Our target today is the cyclic nucleotide-binding domain-containing protein from Enterococcaceae, or possibly one domain of it: MARLIENEIVVDYYKSKLDSRFPKYLQMNLFEYSGNEDIVIEQKSIQSLYYLVAGEVKVYNVLENGEEFVVAINSSPEIFGEIEFFQNVDTLYNIKSLGTSYMLVINFVELNKNADNLQLNHFLTEKLSRKLYVKSNNSIIHLNLSIDGRLANIIYHKTKEENSNIITLNIRETAAIINSSHRHVNRVLQRWDKKQIITRNSGTINVRDLSFFEDFSLDRSYKFQ

And here is the starting binder, a 63-residue minibinder: MSDIFDLIDLASLAGDPDEVEAAVPEVVAEYRDSDSAEGQEQLREALEELREIEEEIEEEEER

Predicted starting complex, target first:
């Protein structure tokens, strides 16, 4: 259960972390979420904007077979509810805390009272534009590659970014961005290790056959928020 | 007492914004429910020190 934090010292601290274009005089409530706690439930009425000021959340849908489809793992700072606000639609995703997380929550009525605020509108426009850019870029990768190919794309571009055939992967984040599970990612890596395409050592991957991965380059890497 | 200010000192010595950000929830959890004026003043002091450290890190990164 979310905890409303009324201590003004704590509230003022987290308000100080808001983007300078976001008006601090808006009526806001600060909520603390424990790890693995529901923040937003998909396909429900939503009346507030959520501003993640500390912590990390999982953004996902639940498929008809009950399995989770993870859309993103987001760390502070990030906002949620802005799409639903402008489109006047029910929530698009579930959002769940991964560890202790803090949200400043602003009711849509309060946002509407400030609809002419240029700085606020610039902030929201920039956030929506960034989300669209990331989604658009990553959708091209998803349309052109299987899940295994998406993993290969990440590995290839990481070798180029790090200028090394020895790389590290965050399995949880990788699985989320390619729309898979950490179990599937590990299974694919184990198969490539067995075939000597890579060698796995405790947290690192040595790419033994770079040309295998180059076929999945697309000359396009994933973008992040 | 080995307290939250020791954690703040370690975060400051690290000079890492992630360590500073990780310390804030610990400070909040330690003091947020204190009824005493002394506990609330310690909360204020701890959060203010963390903010000053964050500002110092940001200023050095801009240079």
């Amino acid at each position: 259960m979310a905890r409303l934090i009324e201590n003004e010292i704590v509230v003022d601290y987290y308000k100080s972390k808001l983007d300078s274009r976001f008006p601090k005089y808006l009526q806001m409530n600060l909520f603390e979420y424990s790890g693995n706690e529901d923040i937003v439930i998909e396909q429900k009425s939503i009346q507030s904007l959520y501003y993640l000021v500390a912590g990390e959340v999982k953004v996902y849908n639940v498929l008809e077979n009950g399995e989770e489809f993870v859309v993103a793992i987001n760390s502070s700072p990030e906002i949620f509810g802005e799409i639903e606000f402008f489109q006047n639609v029910d929530t698009l995703y579930n959002i769940k805390s991964l560890g202790t997380s803090y949200m400043l929550v602003i009711n849509f009525v309060e946002l509407n009272k400030n609809a002419d605020n240029l700085q606020l509108n610039h902030f929201l426009t920039e956030k929506l534009s960034r989300k669209l850019y990331v989604k658009s870029n990553n959708s091209i990768i998803h349309l052109n590659l299987s899940i295994d190919g998406r993993l290969a794309n990440i590995i290839y571009h990481k070798t180029k970014e790090e200028n090394s055939n020895i790389i590290t992967l965050n399995i949880r984040e990788t699985a989320a961005i390619i729309n898979s599970s950490h179990r599937h990612v590990n299974r694919v890596l184990q198969r490539w290790d067995k075939k000597q395409i890579i060698t796995r050592n405790s947290g690192t991957i040595n790419v033994r056959d770079l040309s295998f991965f180059e076929d999945f380059s697309l000359d396009r890497s994933y973008k992040f928020q | 007492m080995s307290d939250i200010f020791d954690l703040i000192d370690l975060a400051s010595l690290a000079g890492d914004p992630d360590e500073v950000e990780a310390a804030v929830p610990e400070v909040v959890a330690e003091y947020r429910d204190s009824d005493s004026a002394e506990g609330q003043e310690q909360l204020r002091e701890a959060l203010e020190e963390l903010r000053e450290i964050e500002e110092e890190i940001e200023e050095e990164e801009e240079r």

Now the site. The binder lies against a target helix that offers I9, V10, Y13, Y14 and K17, with R3 and N7 in a nearby loop, E32 and Y102 on strands, and S76 in another loop. So there is a greasy, aromatic middle with charged and polar groups around it. On the binder, helix 2 brings E21, V24, P25 and V28. A loop brings R32 and D33, and helix 3 brings Q40, L43, R44, L47 and E54. The poses and the rankings you'll hear about are all computed, and none has been checked by experiment. Whether any of these designs really binds is unknown. Each round makes its swaps on the best design so far, which I'll call the baseline.

The first round is V24→Q/E54→M, one swap on helix 2 and one on helix 3. It ranks lower, and the baseline stays. In the baseline, V24 rests on the target's Y13 and Y14, while E54 hydrogen-bonds to Y13 and forms a salt bridge with K17. With both swaps in, the model no longer settles on a placement. A likely factor is that methionine has no charge to offer K17, but the round can't separate the two swaps.

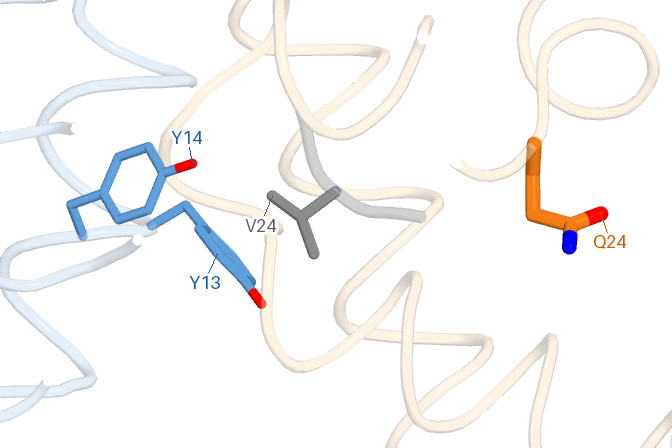
Close-up of V24→Q laid onto the earlier design's pose, with the old side chain in gray, the new one in orange and the target's Y13 and Y14 in blue. The close-ups each come from a single predicted structure, whose polar contacts are dashed; only those that persist from model to model count as bonds in the text.

Next, V24→L/R32→V/I53→V, which touches helix 2, the loop and helix 3. The modelled interaction gets weaker, so the baseline is unchanged. V24 sits on the target's two tyrosines. R32 pairs with the target's E32 and lies along R3, a neighbor of like charge. I53 has no steady contact to lose. The variant gives no pose we can trust. Perhaps the missing charge matters most, since valine can't form a salt bridge with E32.

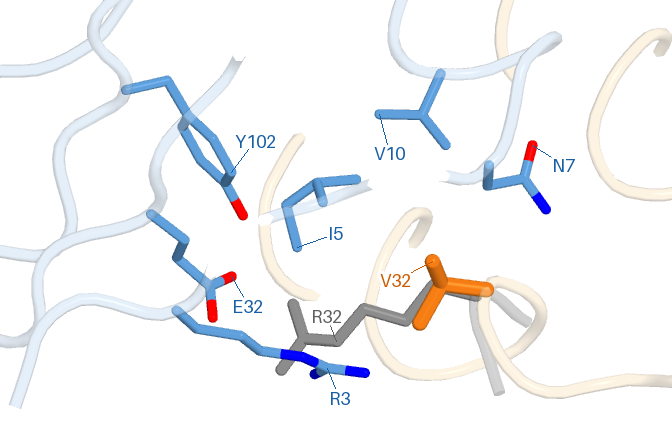
Close-up of R32→V, with the target's R3, I5, N7, V10, E32 and Y102.

Round three is L47→A/R51→G/E54→Q, all on helix 3. Together they are predicted to be damaging, and we keep the baseline. L47 covers the target's I9, V10 and Y13. R51 only grazes Y13 and S16, and E54 holds Y13 and K17. None of these contacts can be read with confidence in the variant. Alanine is much smaller than leucine, so it probably leaves part of that greasy surface uncovered.

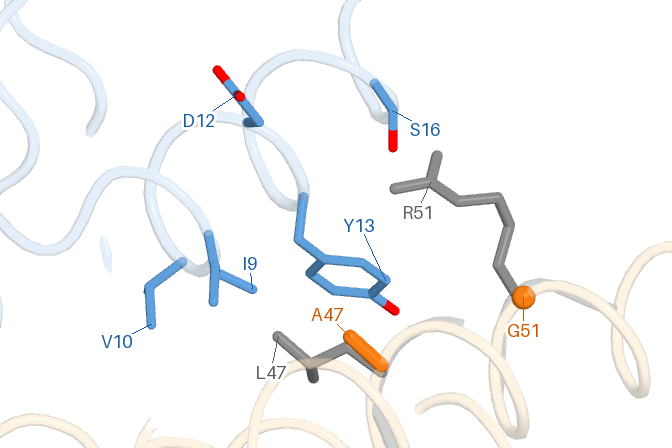
Close-up of L47→A and R51→G, with the target's I9, V10, D12, Y13 and S16.

We stay on helix 3 for R44→M/R51→Y/E54→L. This set ranks lower too, and nothing carries forward. R44 lies against the target's I9, R51 makes its light touch on Y13 and S16, and E54 pairs with K17. After the swaps the predicted placement is uncertain. Leucine is uncharged, so the salt bridge to K17 can't form, and that may be part of the cost.

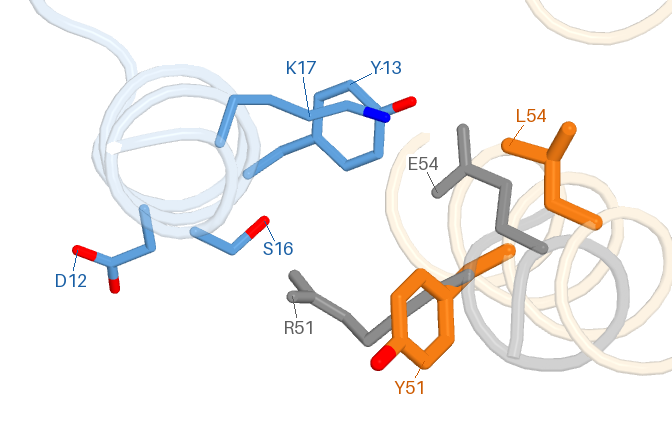
Close-up of E54→L and R51→Y, with the target's D12, Y13, S16 and K17.

Round five is P25→I/A29→V, two positions one turn apart on helix 2. The modelled interaction gets far stronger, and this pair becomes the new baseline. P25 touches only the target's Y102. I25 reaches Y102, T100 and A54. V29, where alanine had no steady contact, now lightly meets E32, T100 and Y102. Elsewhere, E21 gains contact with A54, and the backbone of R32 hydrogen-bonds to N7, while L47 loses I9. Isoleucine's larger greasy side chain plausibly suits this patch, though the two swaps arrive together and share the credit.

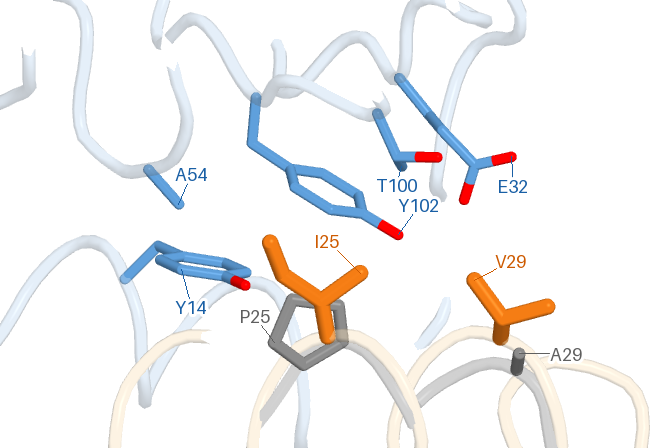
Close-up of P25→I and A29→V, with the target's Y14, E32, A54, T100 and Y102.

On that new baseline comes R44→K/L47→E/R51→M, back on helix 3. It ranks far lower, and the baseline holds. Before the swaps, R44 rests on the target's I9, L47 on Y13, and R51 on Y13 with the like-charged K17 close by. Afterward the model can't place the binder reliably. The likeliest problem is E47, which puts a charge where a greasy side chain had been lying on an aromatic ring.

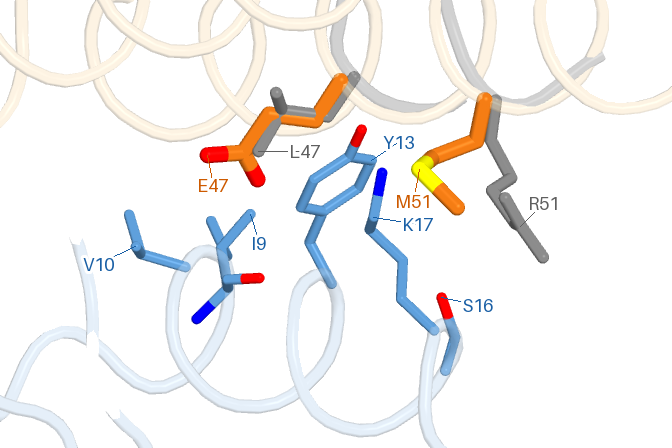
Close-up of R51→M and L47→E laid onto the earlier design's pose, with the target's I9, V10, Y13, S16 and K17.

Then R32→E/R51→Y/E54→Y, one swap in the loop and two on helix 3. The prediction is a weaker interaction, so the baseline stays. This one is instructive, because the contacts remain readable and several look good. The new E32 on the binder bridges to the target's R3, keeps the backbone hydrogen bond to N7 and touches I5 and V10. Y51 packs against Y13 and K17, and Y54 against K17. But the binder gives up its salt bridges to the target's E32 and K17, and D33 loses its own to R3. Losing those charge pairs may outweigh the new contacts, though the contact list alone doesn't settle it.

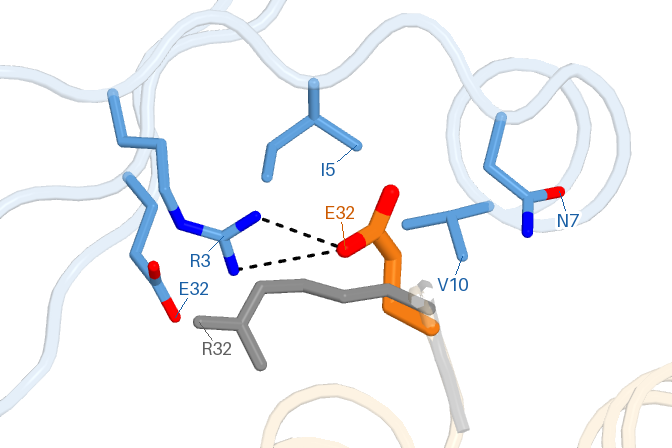
Close-up of R32→E, with the target's R3, I5, N7, V10 and E32.

Round eight is E49→R/E61→L, both on helix 3. These swaps are predicted to be tolerated: the ranking hardly moves, and the baseline is kept as it was. Neither position has a steady target contact before or after. L43 does pick up the target's V10, with no visible effect on the ranking. Side chains that don't meet the target probably have little direct say in binding.

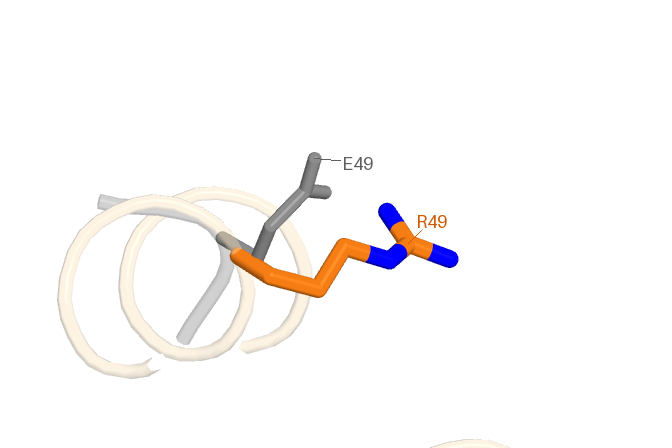
Close-up of E49→R, where no target residue is close enough to be drawn.

Now L13→A/V24→A/Q42→I, one swap on each of the three helices. The set is predicted to be advantageous, and it becomes the baseline. L13 and Q42 have no steady target contact, and neither do their replacements. A24 still rests on the target's Y13, just as V24 did. Around it, V28 gains Y14 and L43 gains V10. A small greasy residue seems to be enough beside Y13, but the contacts don't tell us which of the three swaps brings the improvement.

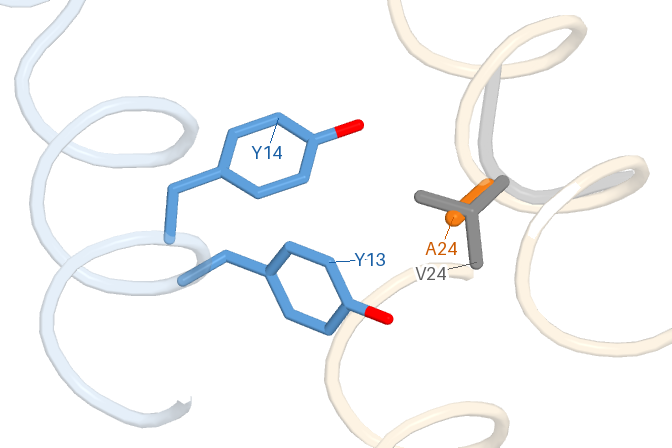
Close-up of V24→A, with the target's Y13 and Y14.

Round ten is E21→M/V29→M, both on helix 2. It ranks far lower, and the baseline stays. By now E21 does a lot of work: it lies against the target's A54, and its side chain hydrogen-bonds to S76 and to the backbone of G55. V29 makes only light contact with E32, T100 and Y102. The variant has no dependable pose. Methionine is a poor hydrogen-bonding partner, which probably hurts at position 21.

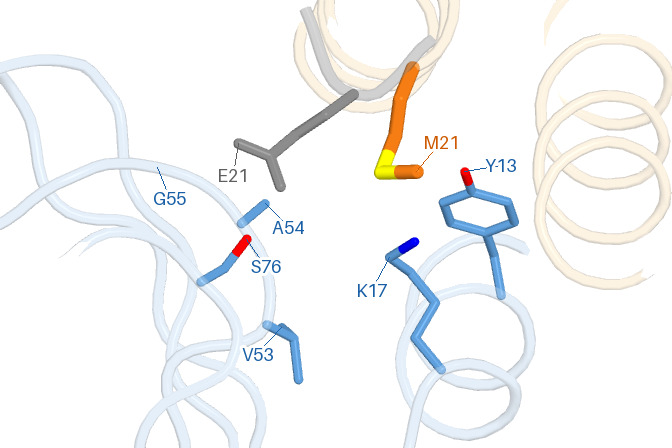
Close-up of E21→M laid onto the earlier design's pose, with the target's Y13, K17, V53, A54, G55 and S76.

The next set is E21→I/V29→I/L43→N, two swaps on helix 2 and one on helix 3. It is predicted to be strongly damaging, and the baseline is untouched. E21 has the hydrogen bonds we just saw, V29 its light contacts, and L43 covers the target's I9 and V10. The placement falls apart in the model. Isoleucine can't make E21's side-chain hydrogen bonds, and that may contribute, but L43 changes in the same round.

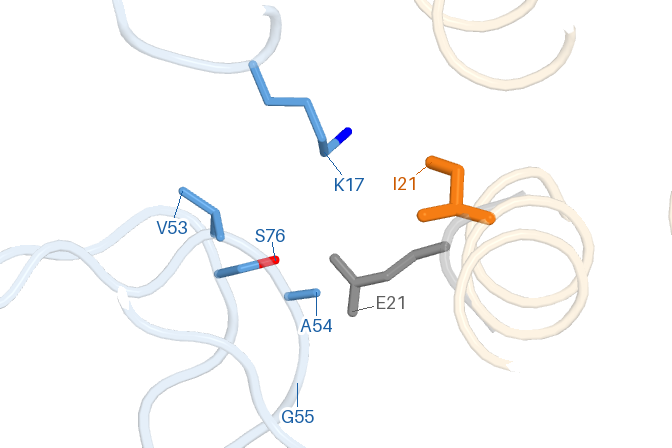
Close-up of E21→I laid onto the earlier design's pose, with the target's K17, V53, A54, G55 and S76.

Now E21→Q/V29→I, again on helix 2. The modelled interaction gets far weaker, and we keep the baseline. This time there are contacts to compare. I29 makes the same light touches as V29, and L47 even gains the target's V10. Q21, however, has no steady target contact, so A54, G55 and S76 all lose their partner. Glutamine is polar but uncharged, which hints that the charge at position 21 matters.

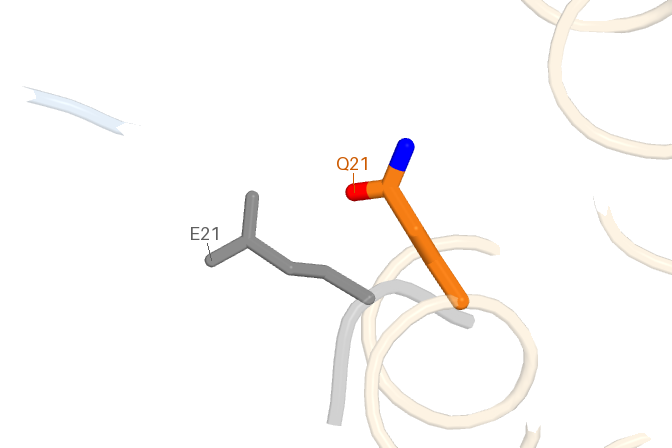
Close-up of E21→Q with the old binder laid onto the new pose, where no target residue is close enough to be drawn.

Round thirteen is L43→Q/R51→A/E54→P, all on helix 3. It ranks far below the baseline, which stays. L43 lies on the target's I9 and V10, R51 brushes Y13 and S16, and E54 holds Y13 and K17. None of that survives in a form we can trust. Proline brings no charge for K17 and is a poor fit within a helix, so it is a plausible culprit, though not the only candidate.

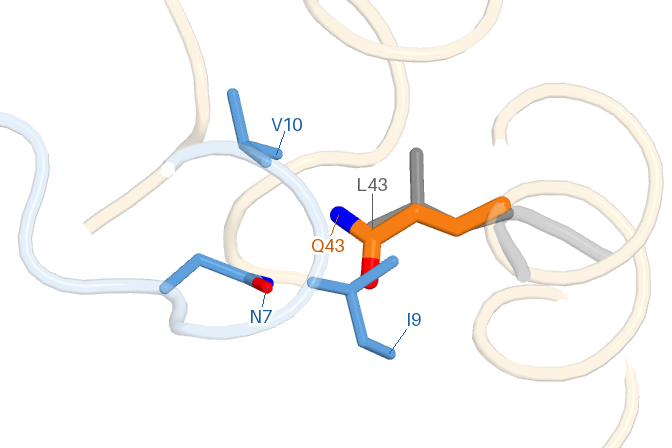
Close-up of L43→Q laid onto the earlier design's pose, with the target's N7, I9 and V10.

Then Q40→M/L43→E, one turn apart on helix 3. The pair is predicted to be badly damaging, and nothing is carried forward. Q40 hydrogen-bonds to the target's N7, and L43 covers I9 and V10. The model loses its grip on the pose. A charged glutamate facing two greasy side chains is a likely reason.

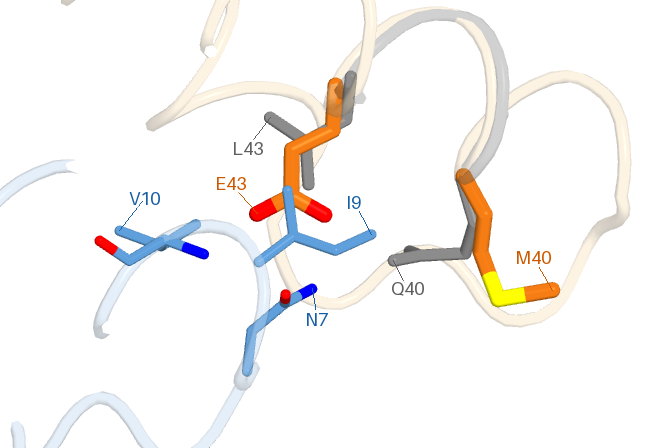
Close-up of L43→E and Q40→M laid onto the earlier design's pose, with the target's N7, I9 and V10.

Next is E21→W/Y31→H, both on helix 2. The drop in ranking is large, and the baseline remains. Y31 has no steady target contact, while E21 serves the target's A54, G55 and S76. With the swaps in, the binder has no clear resting place. Tryptophan is far bulkier than glutamate and has no negative charge, so it probably suits this spot badly.

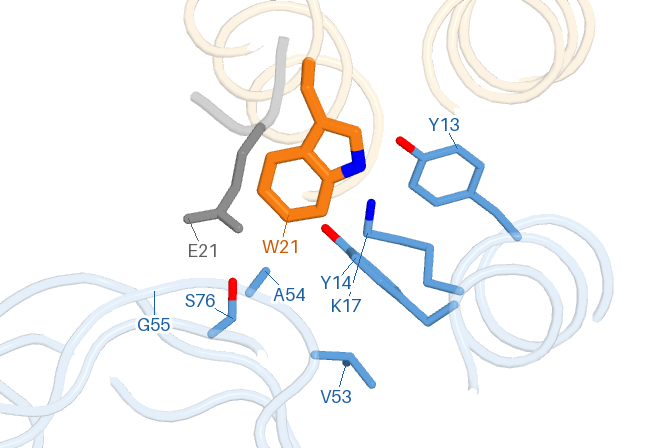
Close-up of E21→W laid onto the earlier design's pose, with the target's Y13, Y14, K17, V53, A54, G55 and S76.

Round sixteen is I25→D/R32→Y, on helix 2 and in the loop. The modelled interaction is far weaker, and the baseline stays. I25 rests on the target's A54, T100 and Y102. R32 pairs with the target's E32, lies along R3 and hydrogen-bonds to N7 through its backbone. The variant's pose is unreliable. Aspartate puts a charge where a greasy side chain had been, and tyrosine can't replace arginine's positive charge. Either could be behind the result.

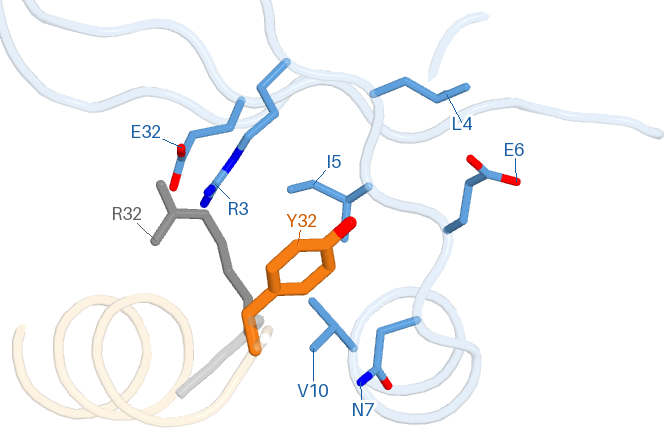
Close-up of R32→Y, with the target's R3, L4, I5, E6, N7, V10 and E32.

And then E21→D/L43→F/R44→N, one swap on helix 2 and two on helix 3. It ranks far lower, so the baseline is kept. F43 still covers the target's I9 and V10, but N44 only skims I9. D21 forms a salt bridge with K17 and gives up A54, G55 and S76. V28 also loses Y14, and Q40 loses N7. Aspartate keeps the charge on a shorter side chain, so charge alone may not be enough at position 21.

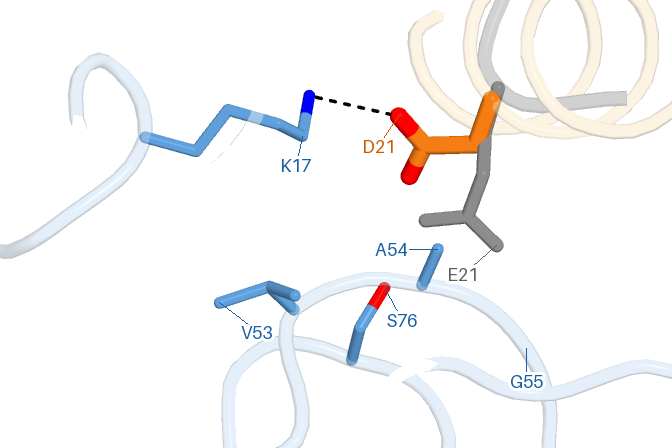
Close-up of E21→D, with the target's K17, V53, A54, G55 and S76.

That closes the series. The best design is the baseline from round nine, which carries P25→I/A29→V and L13→A/V24→A/Q42→I, and it ranks far above the start: MSDIFDLIDLASAAGDPDEVEAAAIEVVVEYRDSDSAEGQEILREALEELREIEEEIEEEEER

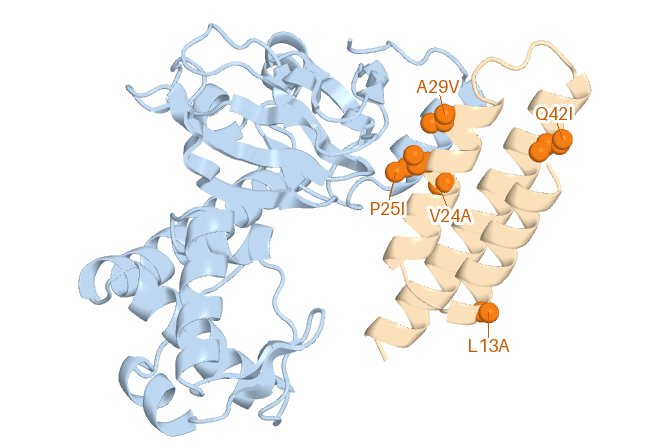
The whole complex, with the target in pale blue, the binder in pale orange and the side chains that differ from the start as orange spheres.

So what does this target want from a binder, as far as the predictions go? Because every round combines swaps, treat these as leanings.

On helix 2, they favor glutamate at 21, where M, I, Q, W and D all appear in rounds that rank far lower. They favor a greasy side chain at 25, with isoleucine for A54, T100 and Y102, and aspartate looks unwise. Position 24 wants something small and greasy beside Y13: valine and alanine both serve, while glutamine and leucine sit in poorer rounds. V28 covers V10, Y14 and Y102, but it is never varied.

In the loop, arginine at 32 is favored for its pairing with the target's E32, even with R3 close by. V, E and Y all come in weaker rounds. D33 pairs with R3 and is also untested.

On helix 3, keep leucine at 43 and 47 over I9, V10 and Y13, and avoid polar or charged replacements there. Phenylalanine at 43 keeps the contacts, but its round gives it no clean test. Q40 looks worth keeping for N7, and R44 for I9. Glutamate at 54 answers K17 and Y13, and none of its five replacements comes in a round that holds its rank. Position 51 stays unclear, since its swaps always travel with changes at 47 or 54.

In short, the predictions favor a greasy center matched to the target's helix, with well-placed charges around it.